# Reading an antibody interface with an ABM domain protein

The starting design is an antibody Fv lying across a helix and a neighbouring strand of an ABM domain-containing protein from Alphaproteobacteria. Nothing here was measured: all structures and outcomes are computed predictions.

Target sequence: MVVVVFEFIVNKNRDKDYFLEVEKLQNEIENAKGFISVARFVNKSTPGYYVSISSWEDEESVNRWHKNSKHIIAQNLGKKEIFSSFRIRVANVIRDYSDKKPREE

Starting design: VH: QVHLQQSGAELLRPGTSVKMSCKASGYNFKSSLIGWTKQRPGHGLEWIGDIDFRFGVANYNEKFKGKATLTADKSSSTAYMQFSSLTSEDSAIYYCARGLQLSDPLYVMLYWGQGTSVTVSS VL: DIILTQDELSNPVTSGESVSISCRSSKSLLDDNGLNLLNWFLQRPGQSPQLLIYLASIRPSGVSDRFSGSGSGTDFTLEISRVKAEDVGVYYCQQIFELPPTFGGGTKLEIK

The two are predicted to dock like this:
Amino acid sequence: MVVVVFEFIVNKNRDKDYFLEVEKLQNEIENAKGFISVARFVNKSTPGYYVSISSWEDEESVNRWHKNSKHIIAQNLGKKEIFSSFRIRVANVIRDYSDKKPREE
Amino acid sequence: QVHLQQSGAELLRPGTSVKMSCKASGYNFKSSLIGWTKQRPGHGLEWIGDIDFRFGVANYNEKFKGKATLTADKSSSTAYMQFSSLTSEDSAIYYCARGLQLSDPLYVMLYWGQGTSVTVSS
Amino acid sequence: DIILTQDELSNPVTSGESVSISCRSSKSLLDDNGLNLLNWFLQRPGQSPQLLIYLASIRPSGVSDRFSGSGSGTDFTLEISRVKAEDVGVYYCQQIFELPPTFGGGTKLEIK
Repeated sequence: MVVVVFEFIVNKNRDKDYFLEVEKLQNEIENAKGFISVARFVNKSTPGYYVSISSWEDEESVNRWHKNSKHIIAQNLGKKEIFSSFRIRVANVIRDYSDKKPREE
Repeated sequence: QVHLQQSGAELLRPGTSVKMSCKASGYNFKSSLIGWTKQRPGHGLEWIGDIDFRFGVANYNEKFKGKATLTADKSSSTAYMQFSSLTSEDSAIYYCARGLQLSDPLYVMLYWGQGTSVTVSS
Repeated sequence: DIILTQDELSNPVTSGESVSISCRSSKSLLDDNGLNLLNWFLQRPGQSPQLLIYLASIRPSGVSDRFSGSGSGTDFTLEISRVKAEDVGVYYCQQIFELPPTFGGGTKLEIK
């Protein structure tokens, strides 16, 4: 399992444009081969500072997704000026455990 | 096209229970949240609760704790809601809706099912 | 729980006119990140609710640009320009600032 941590800063008054990009990509990422989940967070004390944490079956799945989406990230940083900065970390999960079993039917 | 298909209308007696379903097509529930809403004539809309498939965690309106049970089957992309100890006040239309995650815990209900009509006769 | 109050429209609206629908909250819906955590839905006769506006002013894909939302804190407005027959129904505001999410009582729009 591979985890992608995407940290970014949304420019002032650009949160609307960021959320529209999230909406556009939601069905694409959910149907991407090897996608497991995504969680999105915002820093409570630093407005505009977001993190996205996604989980993937393997590195090949991550590479395939990033190849298909790299121009969108570059546009959001450059041409659209939605982000002022970003950082992406891709990591293998060394250990994965939880105190609770997920709810199931 | 994203579609939520809910189970058919139910006519039930007081004191019984019901389990209704909400099946998704055109997307995967694994990273989605399904919310449930009650609508009685003249009473508007009430949030019952939601279930997050990533962790299998449900949140409930306090009014419905012990009354409603939310579950999900990831393999069939189906969410379920069970009501127990039915009364006439449970007669309503019940909607499921798929949430778009904005940032945890913020979700917005983007796609709605057609509703399941429940009638509890005395 | 947060109470949302919606006023009634006093009369049916003439097709082609603009209308404003208000929503007032018992508590500020402005969060620490400057977001107003209020949504608008339309329920047409015999149909499920449809999301029109989220976070006070964001229009989701596929919703007509005749709908716009504004306001902050406790006072919010949905504007409908060039009202059409398809706009008939009940308009609900919803807060997502705290659990439980709550809805306003609804504002019925009719066309004469």

Numbering is sequential along each chain. The heavy-chain CDR-H3 loop spans the site, with L100 and L102 against the target's helix and Q101 and D104 hydrogen-bonded to the backbone of target R40. Heavy-chain S32 and R98 engage target E30. Light-chain L35, L55 and I58 gather around target F19, while light-chain Y54 and S61 hydrogen-bond to target E23.

Each trial modifies, and is compared with, the best design so far, called the working design.

## Trial 1

After heavy-chain G26R and light-chain L35D, does predicted binding go down? Yes, sharply, and no reliable pose remains.

Heavy-chain G26 has no steady contact, but light-chain L35 rests on target D15 and F19. Aspartate replaces that hydrophobic surface with a negative charge beside another, a plausible cause, though either substitution could be responsible.

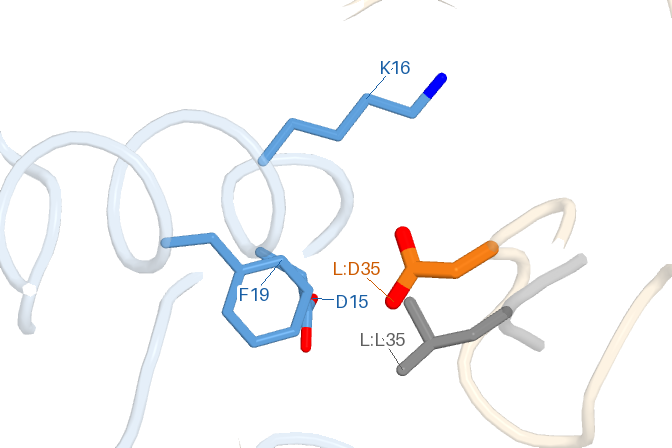
Light-chain L35D near target D15, K16 and F19, with the old side chain gray, the new one orange and target residues blue. Dashes in these pictures mark polar contacts in a single prediction; a bond that most other predictions lack is treated as absent in the text.

## Trial 2

In your assessment, do heavy-chain S31E and A58M damage predicted binding? They do; it suffers.

Heavy-chain S31 sits against target F35 and S37, whereas E31 finds no steady partner. Heavy-chain M58 newly reaches target R103, and N28 bonds to the target's I36 backbone. However, heavy-chain S32, R54 and R98 lose contacts with target E30, S37 and N27, respectively. A longer, charged residue may fit position 31 poorly, but its effect is not isolated.

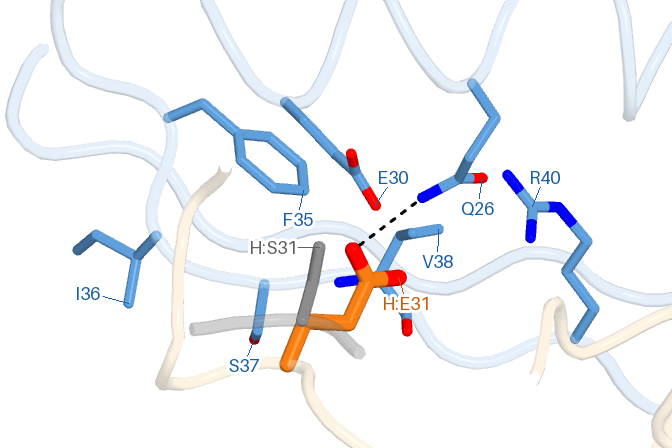
Heavy-chain S31E with target residues including E30, F35 and S37.

## Trial 3

Do heavy-chain Y111N and light-chain L35A weaken the modelled interaction? Yes, severely; the antibody can no longer be placed with confidence.

Heavy-chain Y111 only grazes target N27, while alanine at light-chain 35 removes most of the side chain covering target D15 and F19. Alanine is uncharged, so lost bulk could explain both this result and trial 1, although each includes a second substitution.

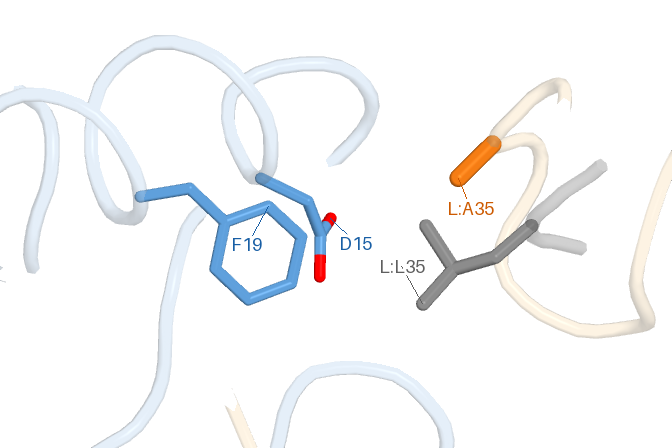
Light-chain L35A beside target D15 and F19.

## Trial 4

With heavy-chain S32R and G56M, does expected binding fall? Yes, a long way, leaving the pose uncertain.

Heavy-chain S32 hydrogen-bonds to target E30, and G56 has no steady contact. Arginine might seem a natural partner for glutamate, but heavy-chain R98 already forms that salt bridge. Crowding is possible, though the methionine cannot be excluded.

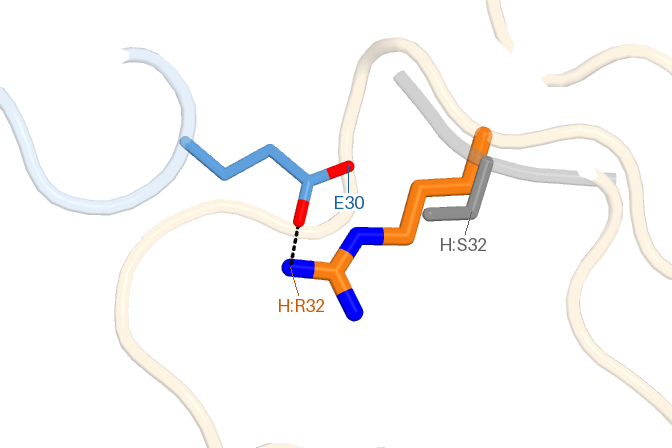
Heavy-chain S32R next to target E30.

## Trial 5

Would you judge heavy-chain L100M and light-chain N33K harmful to predicted binding? They are; it suffers badly, with no dependable pose.

Heavy-chain L100 lies against target E23 and Q26, and light-chain N33 against target P47. Methionine trades a branched side chain for a flexible one, while lysine brings positive charge near target K44. Either could unsettle the interface.

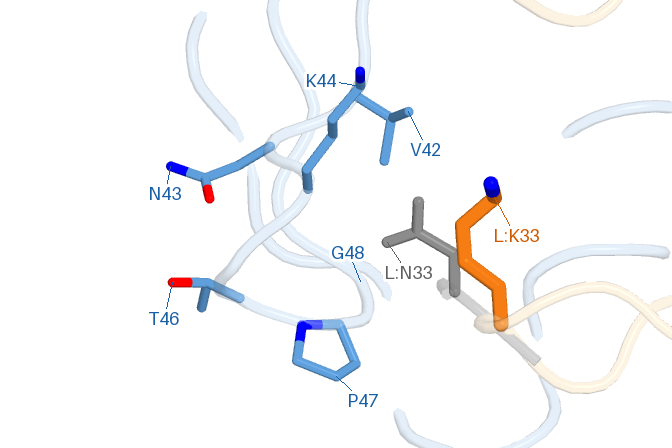
Light-chain N33K with target V42, N43, K44, P47 and G48.

## Trial 6

Does light-chain S57K weaken the predicted interaction? No, it is essentially unaffected.

Light-chain S57 only brushes target K16, and the lysine makes no steady contact. Light-chain Y54 loses its hydrogen bond to target E23 without evident cost. Position 57 appears peripheral, and the working design is still the starting one.

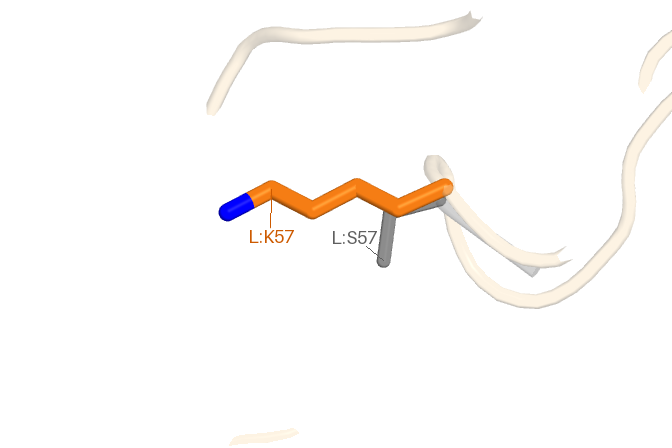
Light-chain S57K, with no target residue close enough to draw.

## Trial 7

After heavy-chain L100Y and S103E, does modelled binding drop? Yes, steeply, and no trustworthy pose emerges.

Tyrosine may be too bulky where heavy-chain L100 meets target E23 and Q26. Glutamate puts a charge where heavy-chain S103 touches the hydrophobic target residues F41 and V42. Both explanations are reasonable, and this trial cannot separate them.

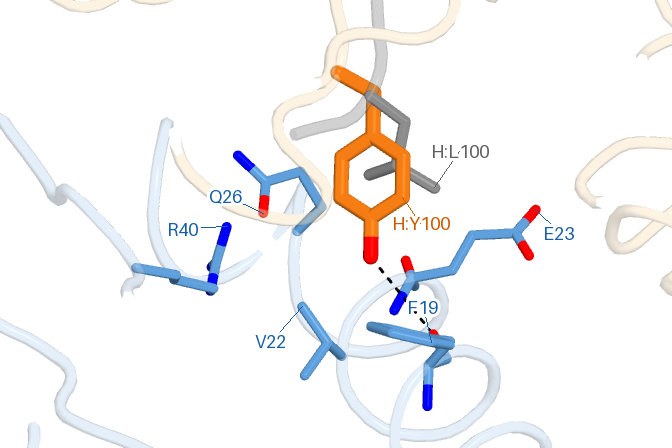
Heavy-chain L100Y among target F19, V22, E23, Q26 and R40.

## Trial 8

In your assessment, do heavy-chain G56L and light-chain N33Q damage predicted binding? They don't; it improves, and both enter the working design.

Heavy-chain L56 reaches target P102, where glycine offered no steady contact. Light-chain Q33 keeps the contact with target P47, adds V42, and hydrogen-bonds to the backbone of N43 and G48. Its longer neutral amide seems suited to this loop. Light-chain L55 also gains a backbone hydrogen bond to target K16. Neither substitution can take sole credit.

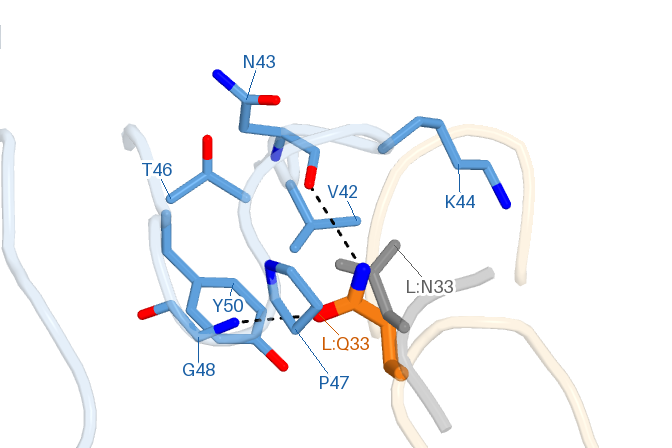
Light-chain N33Q near target V42, N43, P47 and G48.

## Trial 9

Does light-chain S57I loosen the computed interaction? No, it is about the same, and the substitution is not kept.

In the working design, light-chain S57 now hydrogen-bonds to target K16. Isoleucine gives up that contact, and light-chain L55 loses its own bond to K16. These bonds apparently contribute little, perhaps because water readily satisfies a surface lysine.

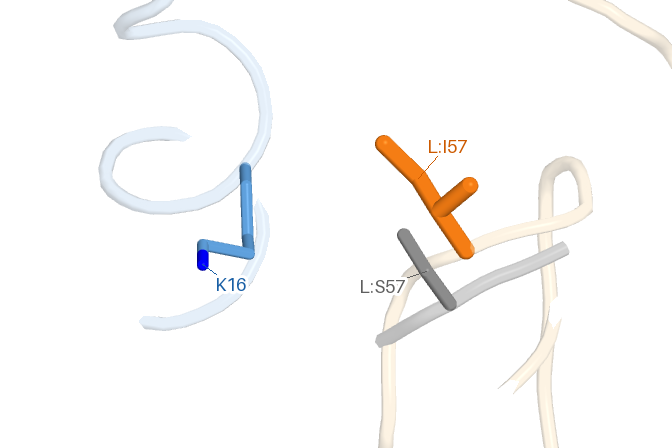
Light-chain S57I beside target K16.

## Trial 10

With heavy-chain N28M, does predicted binding go down? No, it stays level, and the working design retains asparagine.

Both side chains merely skim target E30 and N31. Light-chain I58 gains contact with target F19 while L55 loses its bond to target K16. Added hydrophobicity seems to achieve little when it has so little to touch.

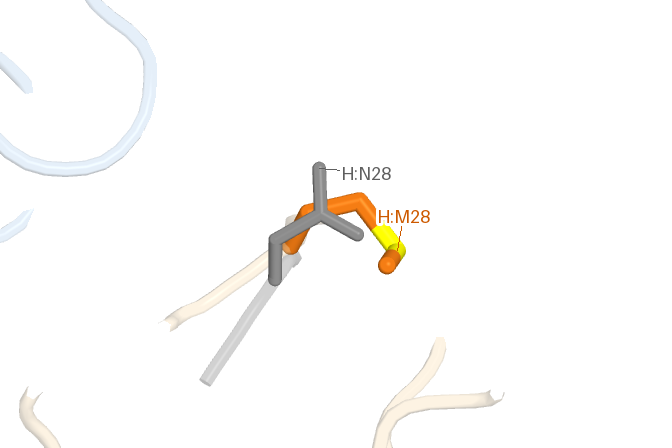
Heavy-chain N28M, with no target residue near enough to show.

## Trial 11

Would you judge heavy-chain K30I and S32Y harmful to expected binding? They are; it suffers greatly, and the pose becomes unreliable.

Heavy-chain K30 lies against target F35 and hydrogen-bonds to its backbone, a bond an isoleucine side chain cannot make. Tyrosine is much larger than the heavy-chain S32 that bonds to target E30. Together with trial 4, this suggests limited room at position 32, although neither trial changes it alone.

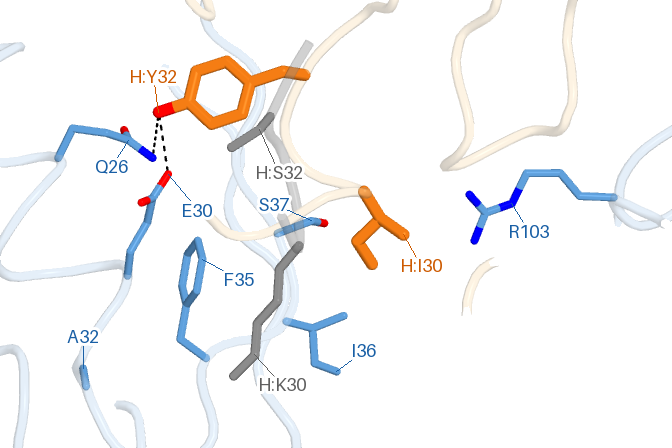
Heavy-chain K30I and S32Y with target residues including E30, F35 and S37.

## Trial 12

Does heavy-chain L56M weaken the modelled interaction? No, it is essentially unchanged, and leucine stays.

Methionine loses leucine's contact with target P102, so that contact looks dispensable. This hints that light-chain Q33 matters more in trial 8, and that heavy-chain R32 is the likelier problem in trial 4.

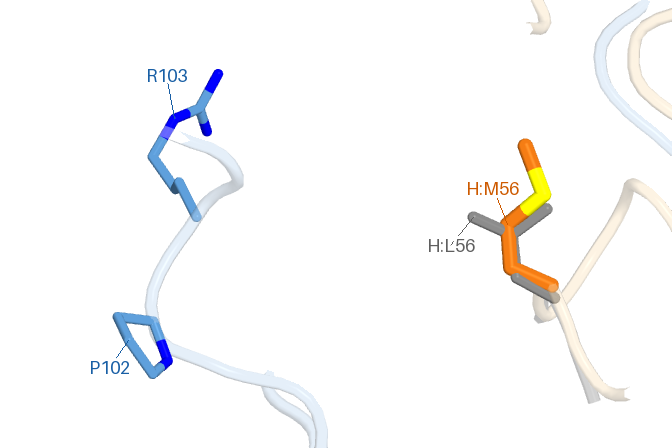
Heavy-chain L56M near target P102 and R103.

## Trial 13

After heavy-chain S103Y, does predicted binding go down? No, it goes up instead, and tyrosine joins the working design.

Serine touches target F41 and V42; tyrosine keeps those and extends to target F19, R40 and Y50. Its ring probably fills a largely hydrophobic space between helix and strands. Heavy-chain Q101 exchanges contact with target A39 for a hydrogen bond to R40, and light-chain L55 loses its bond to target K16. Here the gain belongs to a single substitution.

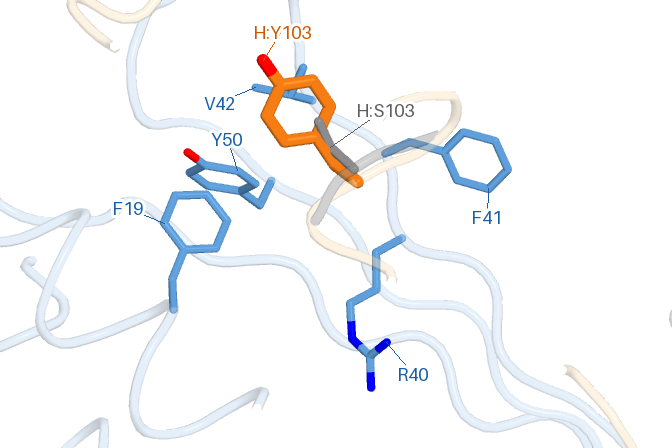
Heavy-chain S103Y among target F19, R40, F41, V42 and Y50.

## Trial 14

In your assessment, does light-chain F97L damage predicted binding? It doesn't; binding is stable, and the substitution is set aside.

Neither side chain at this CDR-L3 position steadily touches the target, which probably explains the indifference.

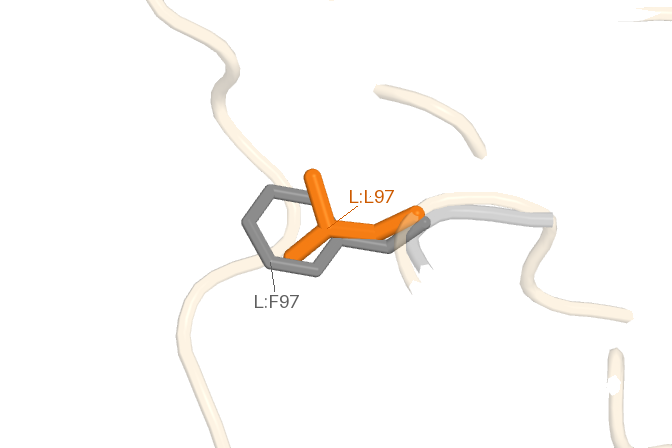
Light-chain F97L, with no target residue within drawing range.

## Trial 15

Do heavy-chain L106V and light-chain L35F weaken the predicted interaction? No, it tightens, and both are carried forward.

Heavy-chain 106 has no steady target contact before or after. Light-chain F35 meets target D15 and F19 as leucine does, but offers a broader, aromatic face. That fits the poor results with aspartate and alanine, though valine could help by reshaping CDR-H3.

That loop's contacts do shift. Heavy-chain Q101 now bonds to target R40 through its own backbone, replacing the bond gained in trial 13. Heavy-chain Y103 leaves R40, and G99 loses a backbone bond to target Q26.

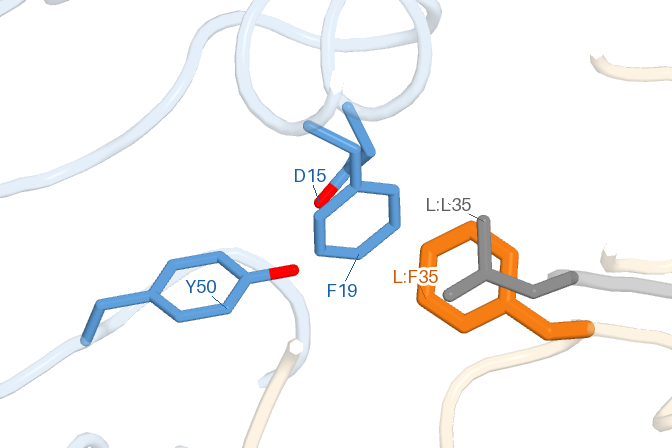
Light-chain L35F with target D15, F19 and Y50.

## Trial 16

With heavy-chain L56Y and Y103E, does modelled binding fall? Yes, heavily, so neither is kept.

Heavy-chain Y56 rests on target P102, where leucine had only been grazing target R103. Heavy-chain E103 retains target V42 but gives up F19, F41 and Y50. Heavy-chain R54 loses its bond to the target's V38 backbone, and heavy-chain L110 and light-chain S61 lose contacts with target E23. As in trial 7, glutamate in hydrophobic surroundings is the likely, though not isolated, cause.

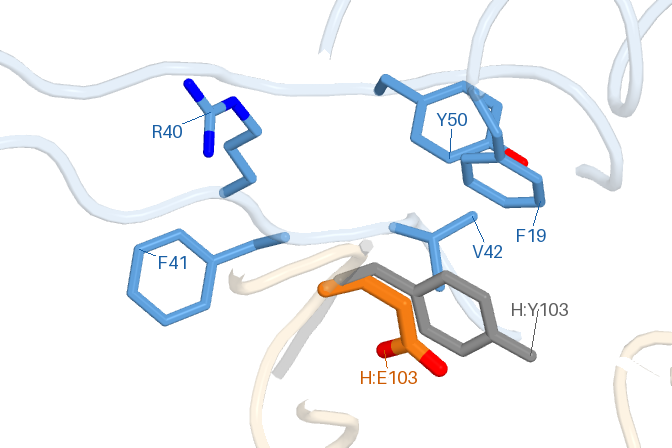
Heavy-chain Y103E among target F19, R40, F41, V42 and Y50.

## What the predictions favor

The best design comes from trial 15 and carries heavy-chain G56L, S103Y and L106V with light-chain N33Q and L35F. Its predicted binding is far better than the starting design's, and its modelled interface is confident.

Final design: VH: QVHLQQSGAELLRPGTSVKMSCKASGYNFKSSLIGWTKQRPGHGLEWIGDIDFRFLVANYNEKFKGKATLTADKSSSTAYMQFSSLTSEDSAIYYCARGLQLYDPVYVMLYWGQGTSVTVSS VL: DIILTQDELSNPVTSGESVSISCRSSKSLLDDQGFNLLNWFLQRPGQSPQLLIYLASIRPSGVSDRFSGSGSGTDFTLEISRVKAEDVGVYYCQQIFELPPTFGGGTKLEIK

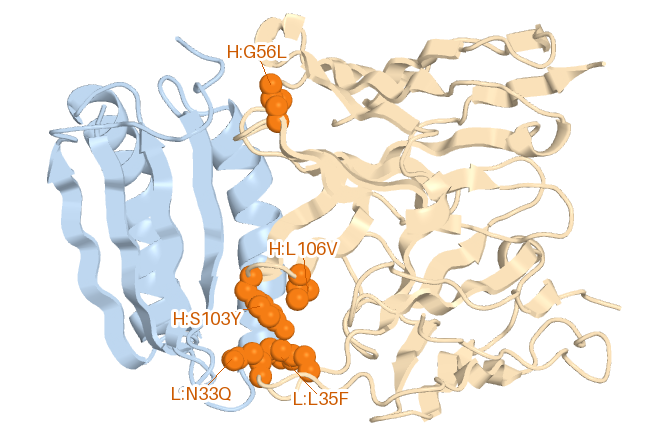
The final complex, with the target pale blue, the binder pale orange and side chains that differ from the start as orange spheres.

The predictions favor hydrophobic side chains around target F19, supplied by heavy-chain L102 and Y103 and light-chain F35 and L55. Tyrosine at heavy-chain 103, which also covers target F41, V42 and Y50, has the clearest support. Light-chain 33 appears to suit a neutral glutamine, although the final model retains only its contact with target V42.

Polar contacts frame this core. Heavy-chain Q101 and D104 bond to target R40, heavy-chain R54 to the target's V38 backbone, and light-chain S61 to target E23. Target E30 takes a salt bridge from heavy-chain R98 and hydrogen bonds from S32 and the unchanged Y27. Heavy-chain 28 and light-chain 57 and 97 tolerate the substitutions tried, without predicted gain.

The cautions all come from paired substitutions and are therefore tentative. The predictions favor keeping small serines at heavy-chain 31 and 32, lysine at 30, and leucine at 100 against the target's helix. They disfavor glutamate at heavy-chain 103, lysine at light-chain 33, and small or acidic side chains at light-chain 35.